The target was a ribbon-helix-helix CopG domain-containing protein from the PVC group of bacteria, and its sequence here may represent just one domain. The site was mostly helical, combining a hydrophobic patch with a charged surface rich in acidic side chains.

Target sequence: MTITIDLPSELQERLHEEAERAGVGDSEFALSAITERLAGSEAKLSDAEAALLREIDRGFSDEWWSRYAELVHKREDESLSGDEHQELTVLTGALEEYNVRRIACLAEAAKRHGVALEDLMAQLDIKPRDLG

Starting antibody Fv: VH: QVQLVESGGGVVKPGGSLRVSCVVSGFIFIFFNMHWVRQAPGKGLEWVSSIRKLGDDINYAESVKGRFTISRDNAKNSLYLQMNSLRAEDTAVYYCARESTLGGYPNILDPWGQGTLVTVSS VL: QAVVTQPPSVSGAPGQRVIISCTGSGSNSGTGNLVHWYQQLPGTAPKLLIYGFYERPSGVPDRFSGSKSGTSASLAITGLQAEDEADYYCQSSYNGKILVFGGGTKLTVL

All structures and changes in binding described here came from calculation, not experiment. Numbering is sequential along each chain. Antibody residues are labelled VH or VL, and unlabelled residues belong to the target. Each round was built on, and compared with, the best design so far, called the baseline.

## Round 1: VH N107T

The swap VH N107T, in CDR-H3, left predicted binding about the same. The asparagine had only grazed target D62, and threonine found no lasting partner, so little seemed to be at stake here. The starting design remained the baseline.

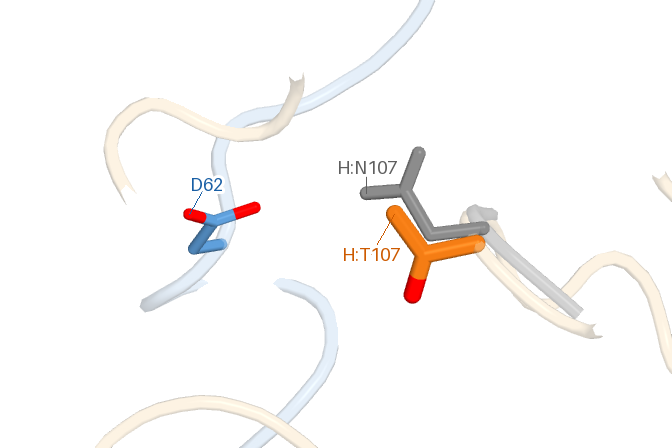
VH N107T beside target D62, with the old side chain gray, the new one orange and target residues blue. These views use one predicted model apiece and draw its polar contacts as dashes; only those that persist from model to model count as bonds in the text.

## Round 2: VH I28G

With VH I28G in CDR-H1, the antibody was predicted to bind worse. Isoleucine had rested against target V115 and Q123 while its backbone hydrogen-bonded to Q123. Glycine kept that bond but had no side chain to cover the surface, which suggested that the nonpolar contact mattered in its own right. Isoleucine was retained.

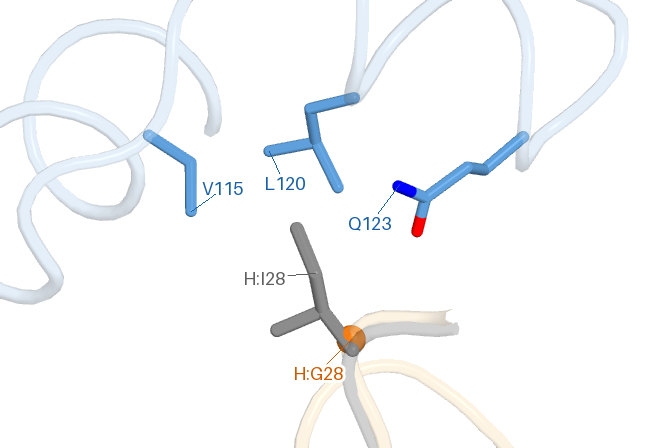
VH I28G with target V115, L120 and Q123.

## Round 3: VH G103N, VL L34Y and VL G96E

Together, VH G103N, VL L34Y and VL G96E had a neutral predicted effect. In CDR-H3, the asparagine preserved a backbone hydrogen bond to target D125 and added a bond to K127. The CDR-L1 tyrosine lost leucine's contact with W65 and S66, and the CDR-L3 glutamate lost glycine's faint touch on D62. Elsewhere, VH R19 gained a salt bridge to E42 while VH R52 lost one to D57. Gains and losses may have cancelled, and the baseline stood.

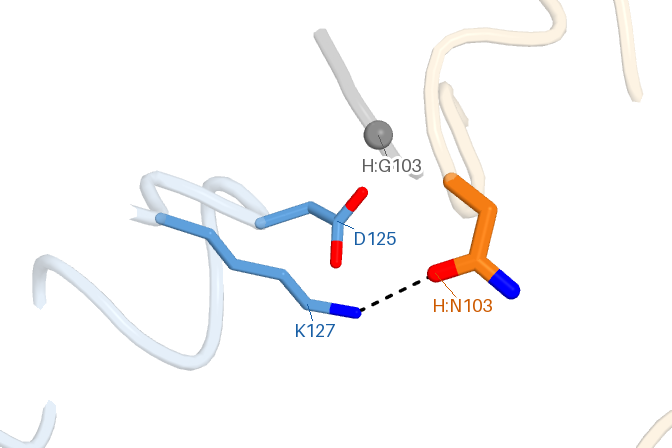
VH G103N with target D125 and K127.

## Round 4: VH L54A

The calculation favored VH L54A, in CDR-H2. Leucine had pressed against target A50, L53 and R54, whereas alanine only brushed these residues and L45. The neighbors, however, engaged more closely: VH N33 gained a hydrogen bond to target D57, and VH K53 settled against the same aspartate. VH R19 also paired with E42, and VH R52 no longer lay near the like charge of R54.

Removing bulk may have let the loop seat better around D57, a reminder that a side chain can touch the target and still be in the way. This design became the baseline.

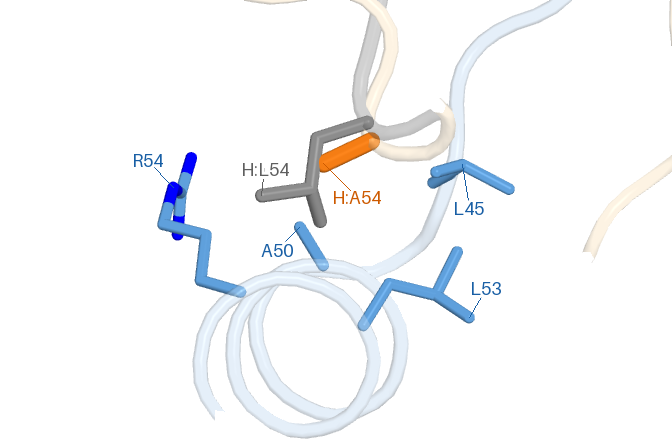
VH L54A with target L45, A50, L53 and R54.

## Round 5: VH Y105W, VL N33Y and VL G52L

The predicted effect of combining VH Y105W, VL N33Y and VL G52L was negative. Tyrosine in CDR-H3 had spanned target W65, Y68 and A69, but tryptophan held only W65. In CDR-L1, asparagine's contact with D62 gave way to a tyrosine skimming S66, and the CDR-L2 leucine came no more into play against A69 than glycine had. VL G32 and VL L34 also lost backbone hydrogen bonds to S66. The added bulk probably fitted this helix poorly, though no single swap could be blamed. All were discarded.

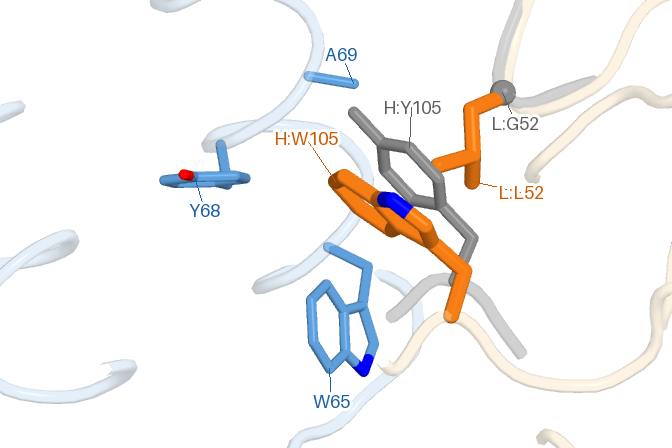
VH Y105W and VL G52L with target W65, Y68 and A69.

## Round 6: VH K53H

VH K53H, in CDR-H2, was disfavored by the calculation. Lysine had lain along target L53 and D57 and formed a salt bridge with the aspartate. Histidine kept only the L53 contact, and the bond from VH N33 to D57 disappeared too. Being shorter and mostly uncharged at neutral pH, histidine apparently could not replace lysine's pairing of a nonpolar stem with a positive tip. Lysine stayed.

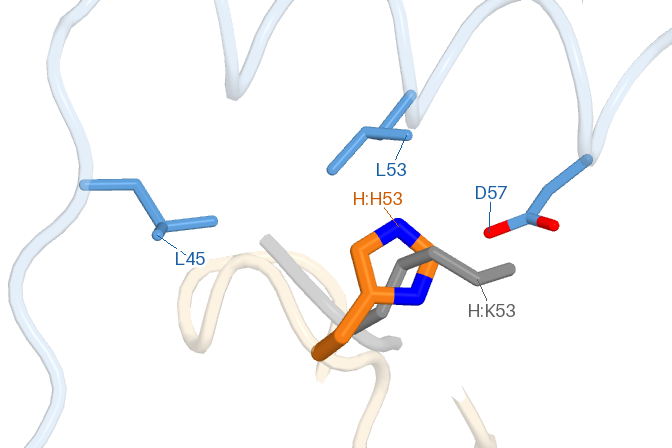
VH K53H with target L45, L53 and D57.

## Round 7: VH G55P and VH G104N

The design carrying VH G55P and VH G104N was predicted to bind better. In CDR-H2, proline met target L45 where glycine had made no stable contact. In CDR-H3, a glycine that had just reached W65 became an asparagine that lay against it and hydrogen-bonded to R102. VH I28 also extended to L120 and VH K53 to I56, although VH D57 now sat near the like-charged target D57 and VL L34 lost its backbone bond to S66.

Both swaps filled unused space and may have stiffened their loops, but their shares of the gain were unknown. Both entered the baseline.

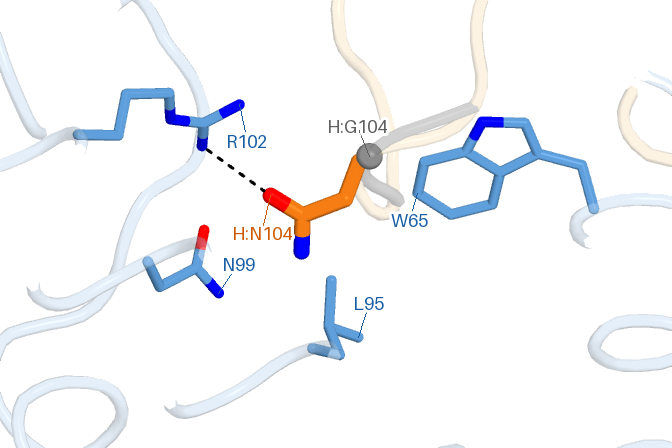
VH G104N with target W65, L95, N99 and R102.

## Round 8: VH L102P, VL G32I and VL N95G

For VH L102P, VL G32I and VL N95G together, the predicted effect was positive. The CDR-H3 proline grazed target D125 just as leucine had. Backbone hydrogen bonds persisted from VL position 32 in CDR-L1 to S66, and from VL position 95 in CDR-L3 to D62. The visible gain was elsewhere, a salt bridge between framework VL K68 and target E70. Contacts at the swapped positions did not explain the result, so altered loop shape was one possibility. All three swaps were carried forward.

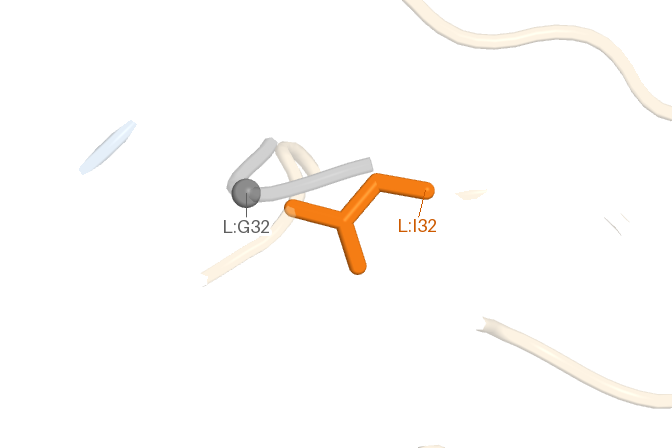
VL G32I, with no target residue near enough to be drawn.

## Round 9: VH R52N, VH A54N and VL I32K

Introducing VH R52N, VH A54N and VL I32K gave a design predicted to bind worse. Replacing the CDR-H2 arginine removed its salt bridge to target D57. Asparagine at VH position 54 bonded to the backbone of A50, but VH K53 lost touch with I56 and VH P55 with L45. The CDR-L1 lysine gained a salt bridge to E63 and kept the backbone bond to S66. The new polar contacts apparently failed to repay the disturbance in CDR-H2, although the swaps were not tested separately. The baseline was unchanged.

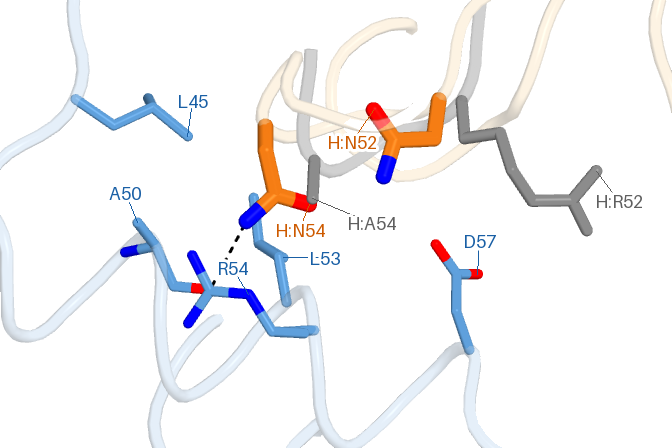
VH A54N and VH R52N with target L45, A50, L53, R54 and D57.

## Round 10: VL Y54F

The calculation was indifferent to VL Y54F, in CDR-L2. Phenylalanine covered target A69, E70 and H73 just as tyrosine had, implying that the hydroxyl added little. The baseline kept its tyrosine.

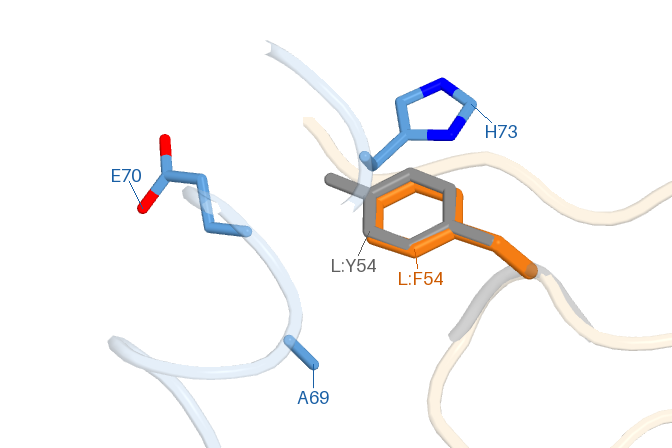
VL Y54F with target A69, E70 and H73.

## Round 11: VH F31Y and VH T101M

The pair VH F31Y and VH T101M was disfavored by the calculation. In CDR-H1, phenylalanine had nestled among target L53, A109, H113 and L120. Tyrosine traded close packing with H113 for hydrogen bonds to that residue and the backbone of A109. In CDR-H3, methionine gave up threonine's bond to the backbone of L124 and only skimmed Y98, R102, L124 and D125. Burying a hydroxyl in a largely nonpolar pocket could have been costly, as could losing the threonine bond. Neither swap was kept.

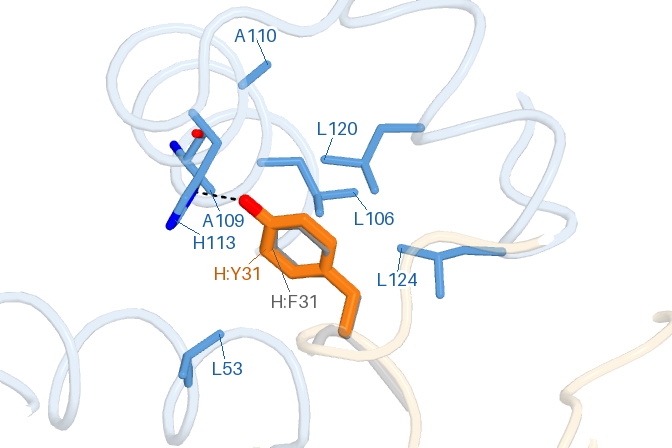
VH F31Y with target L53, L106, A109, A110, H113, L120 and L124.

## Round 12: VH G26A, VH Y105F and VL L34F

Predicted binding worsened with VH G26A, VH Y105F and VL L34F. The CDR-H1 alanine lost glycine's faint contact with target Q123, while the CDR-H3 phenylalanine preserved tyrosine's contacts with W65, Y68 and A69. Phenylalanine in CDR-L1 kept leucine's contact with W65, reached D62 and gained a backbone bond to S66. The salt bridge from VL K68 to E70 was lost, but the contacts offered no clear explanation overall. The set was dropped.

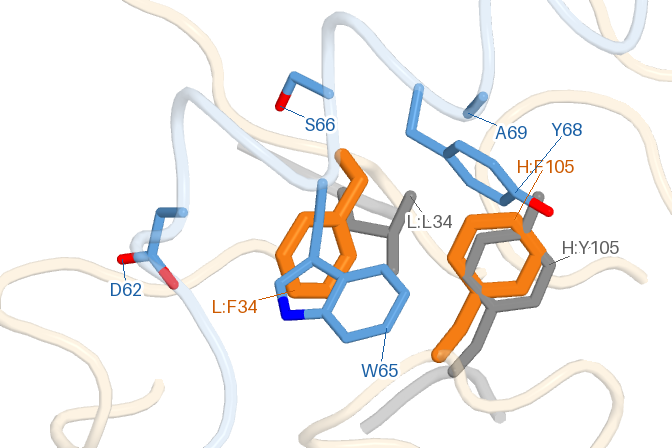
VH Y105F and VL L34F with target D62, W65, S66, Y68 and A69.

## Round 13: VH Y105F

On its own, VH Y105F left predicted binding essentially unchanged. The ring still lay across target W65, Y68 and A69, so the hydroxyl appeared dispensable. The previous round's loss therefore probably involved VH G26A, VL L34F or the combination. The baseline stood.

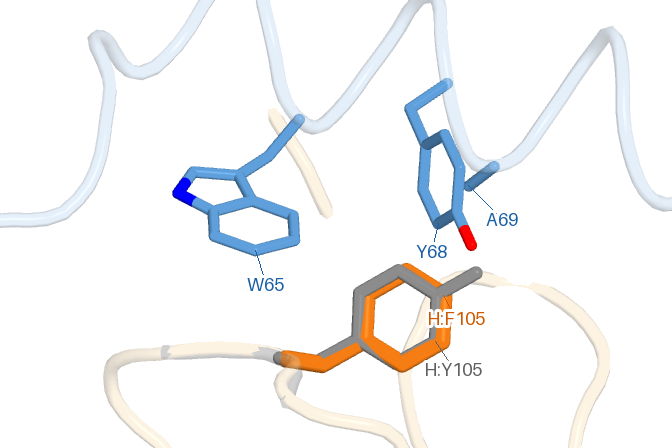
VH Y105F with target W65, Y68 and A69.

## Round 14: VH Y105N

The predicted effect of VH Y105N was neutral. Asparagine held none of tyrosine's contacts with target W65, Y68 and A69, so even the ring seemed to bring little net benefit, for reasons the contacts did not reveal. This also cast doubt on lost packing at this position as the cause of the decline in round 5. Tyrosine remained.

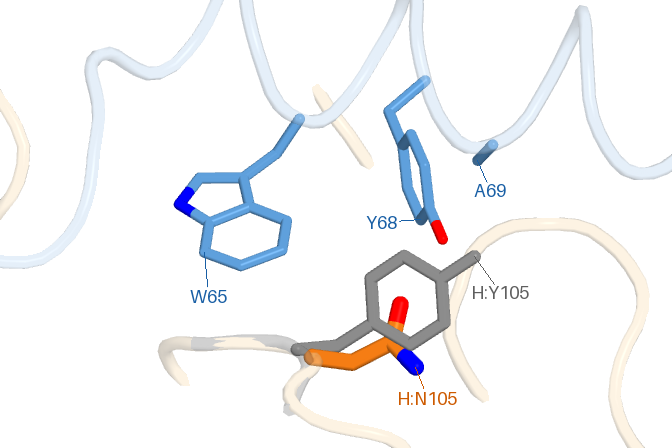
VH Y105N with target W65, Y68 and A69.

## Round 15: VH G103S and VL I32L

VH G103S with VL I32L was neither favored nor disfavored by the calculation. Serine maintained the backbone bond to target D125, as asparagine had in round 3, consistent with a contact that needs no particular side chain. Leucine lost isoleucine's backbone bond to S66, and the bridge between VL K68 and E70 vanished. That bridge was thus unlikely to explain rounds 8 and 12 by itself. Neither swap was adopted.

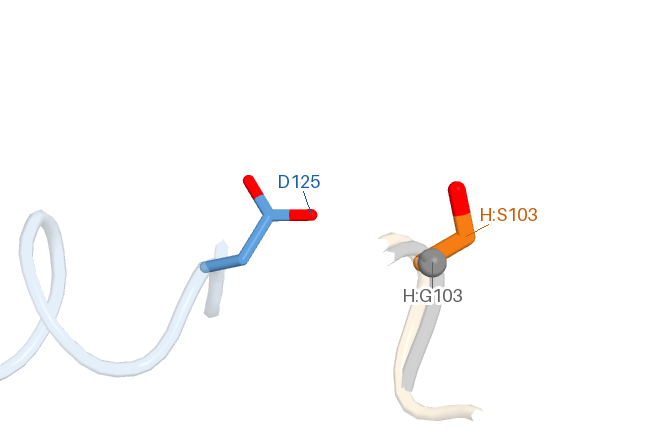
VH G103S with target D125.

## Round 16: VH P55T and VL Y54R

A design with VH P55T and VL Y54R was predicted to bind about as well as the baseline. Threonine took over proline's contact with target L45. Arginine kept tyrosine's contact with H73 but exchanged A69 and E70 for salt bridges to E76 and D77. Charge pairing may have roughly replaced the lost packing, and the baseline was retained.

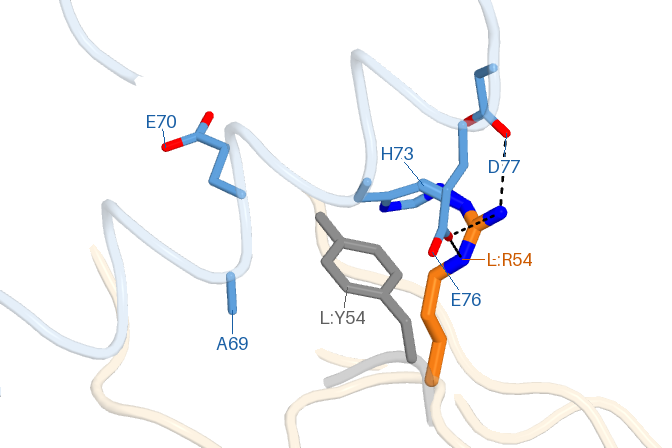
VL Y54R with target A69, E70, H73, E76 and D77.

## Round 17: VL N28R

VL N28R, in CDR-L1, made no appreciable difference to predicted binding. Arginine formed a salt bridge with target E63 where asparagine had lacked a partner. Such a pair can gain little once the cost of displacing water and ordering a long side chain is paid. The swap was not kept.

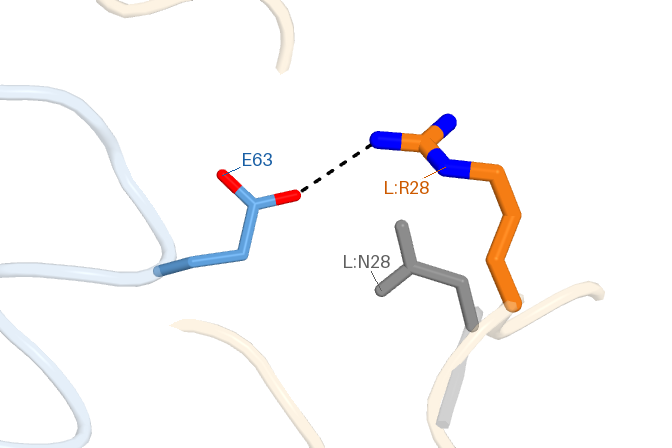
VL N28R with target E63.

## The best design

The baseline from round 8 was the best overall. It carried VH L54A, VH G55P, VH L102P, VH G104N, VL G32I and VL N95G, had a confidently modelled interface, and was predicted to bind far better than the starting antibody.

Final sequence: VH: QVQLVESGGGVVKPGGSLRVSCVVSGFIFIFFNMHWVRQAPGKGLEWVSSIRKAPDDINYAESVKGRFTISRDNAKNSLYLQMNSLRAEDTAVYYCARESTPGNYPNILDPWGQGTLVTVSS VL: QAVVTQPPSVSGAPGQRVIISCTGSGSNSGTINLVHWYQQLPGTAPKLLIYGFYERPSGVPDRFSGSKSGTSASLAITGLQAEDEADYYCQSSYGGKILVFGGGTKLTVL

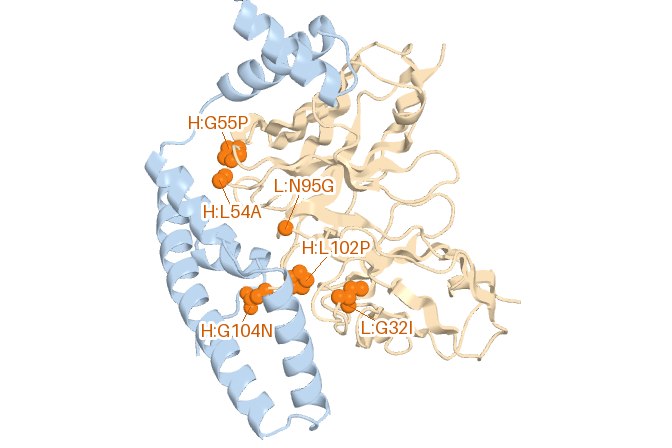
The final complex, with the target pale blue, the antibody pale orange and side chains that differ from the start as orange spheres.

## What the predictions favored

The clearest preferences were for a nonpolar side chain at VH I28, against target V115, L120 and Q123, and a long positive one at VH K53, reaching target D57 alongside VH R52 and VH N33. Next to this cluster, small alanine was favored over leucine at VH position 54.

Evidence from combined swaps also supported phenylalanine at VH position 31 in the hydrophobic pocket, threonine at VH position 101 bonding to the L124 backbone, a compact side chain at VH position 55 against L45, and asparagine at VH position 104 between W65 and R102. VH position 105 and VL position 54 were more tolerant. VH framework contacts with the helix from E28 to E36 persisted but went untested.

The predictions argued against stripping the CDR-H1 hydrophobic contact, weakening the positive charge around target D57, or adding several bulky residues at once along the W65 helix. Extra salt bridges to E63, E76 or D77 came with no overall predicted gain.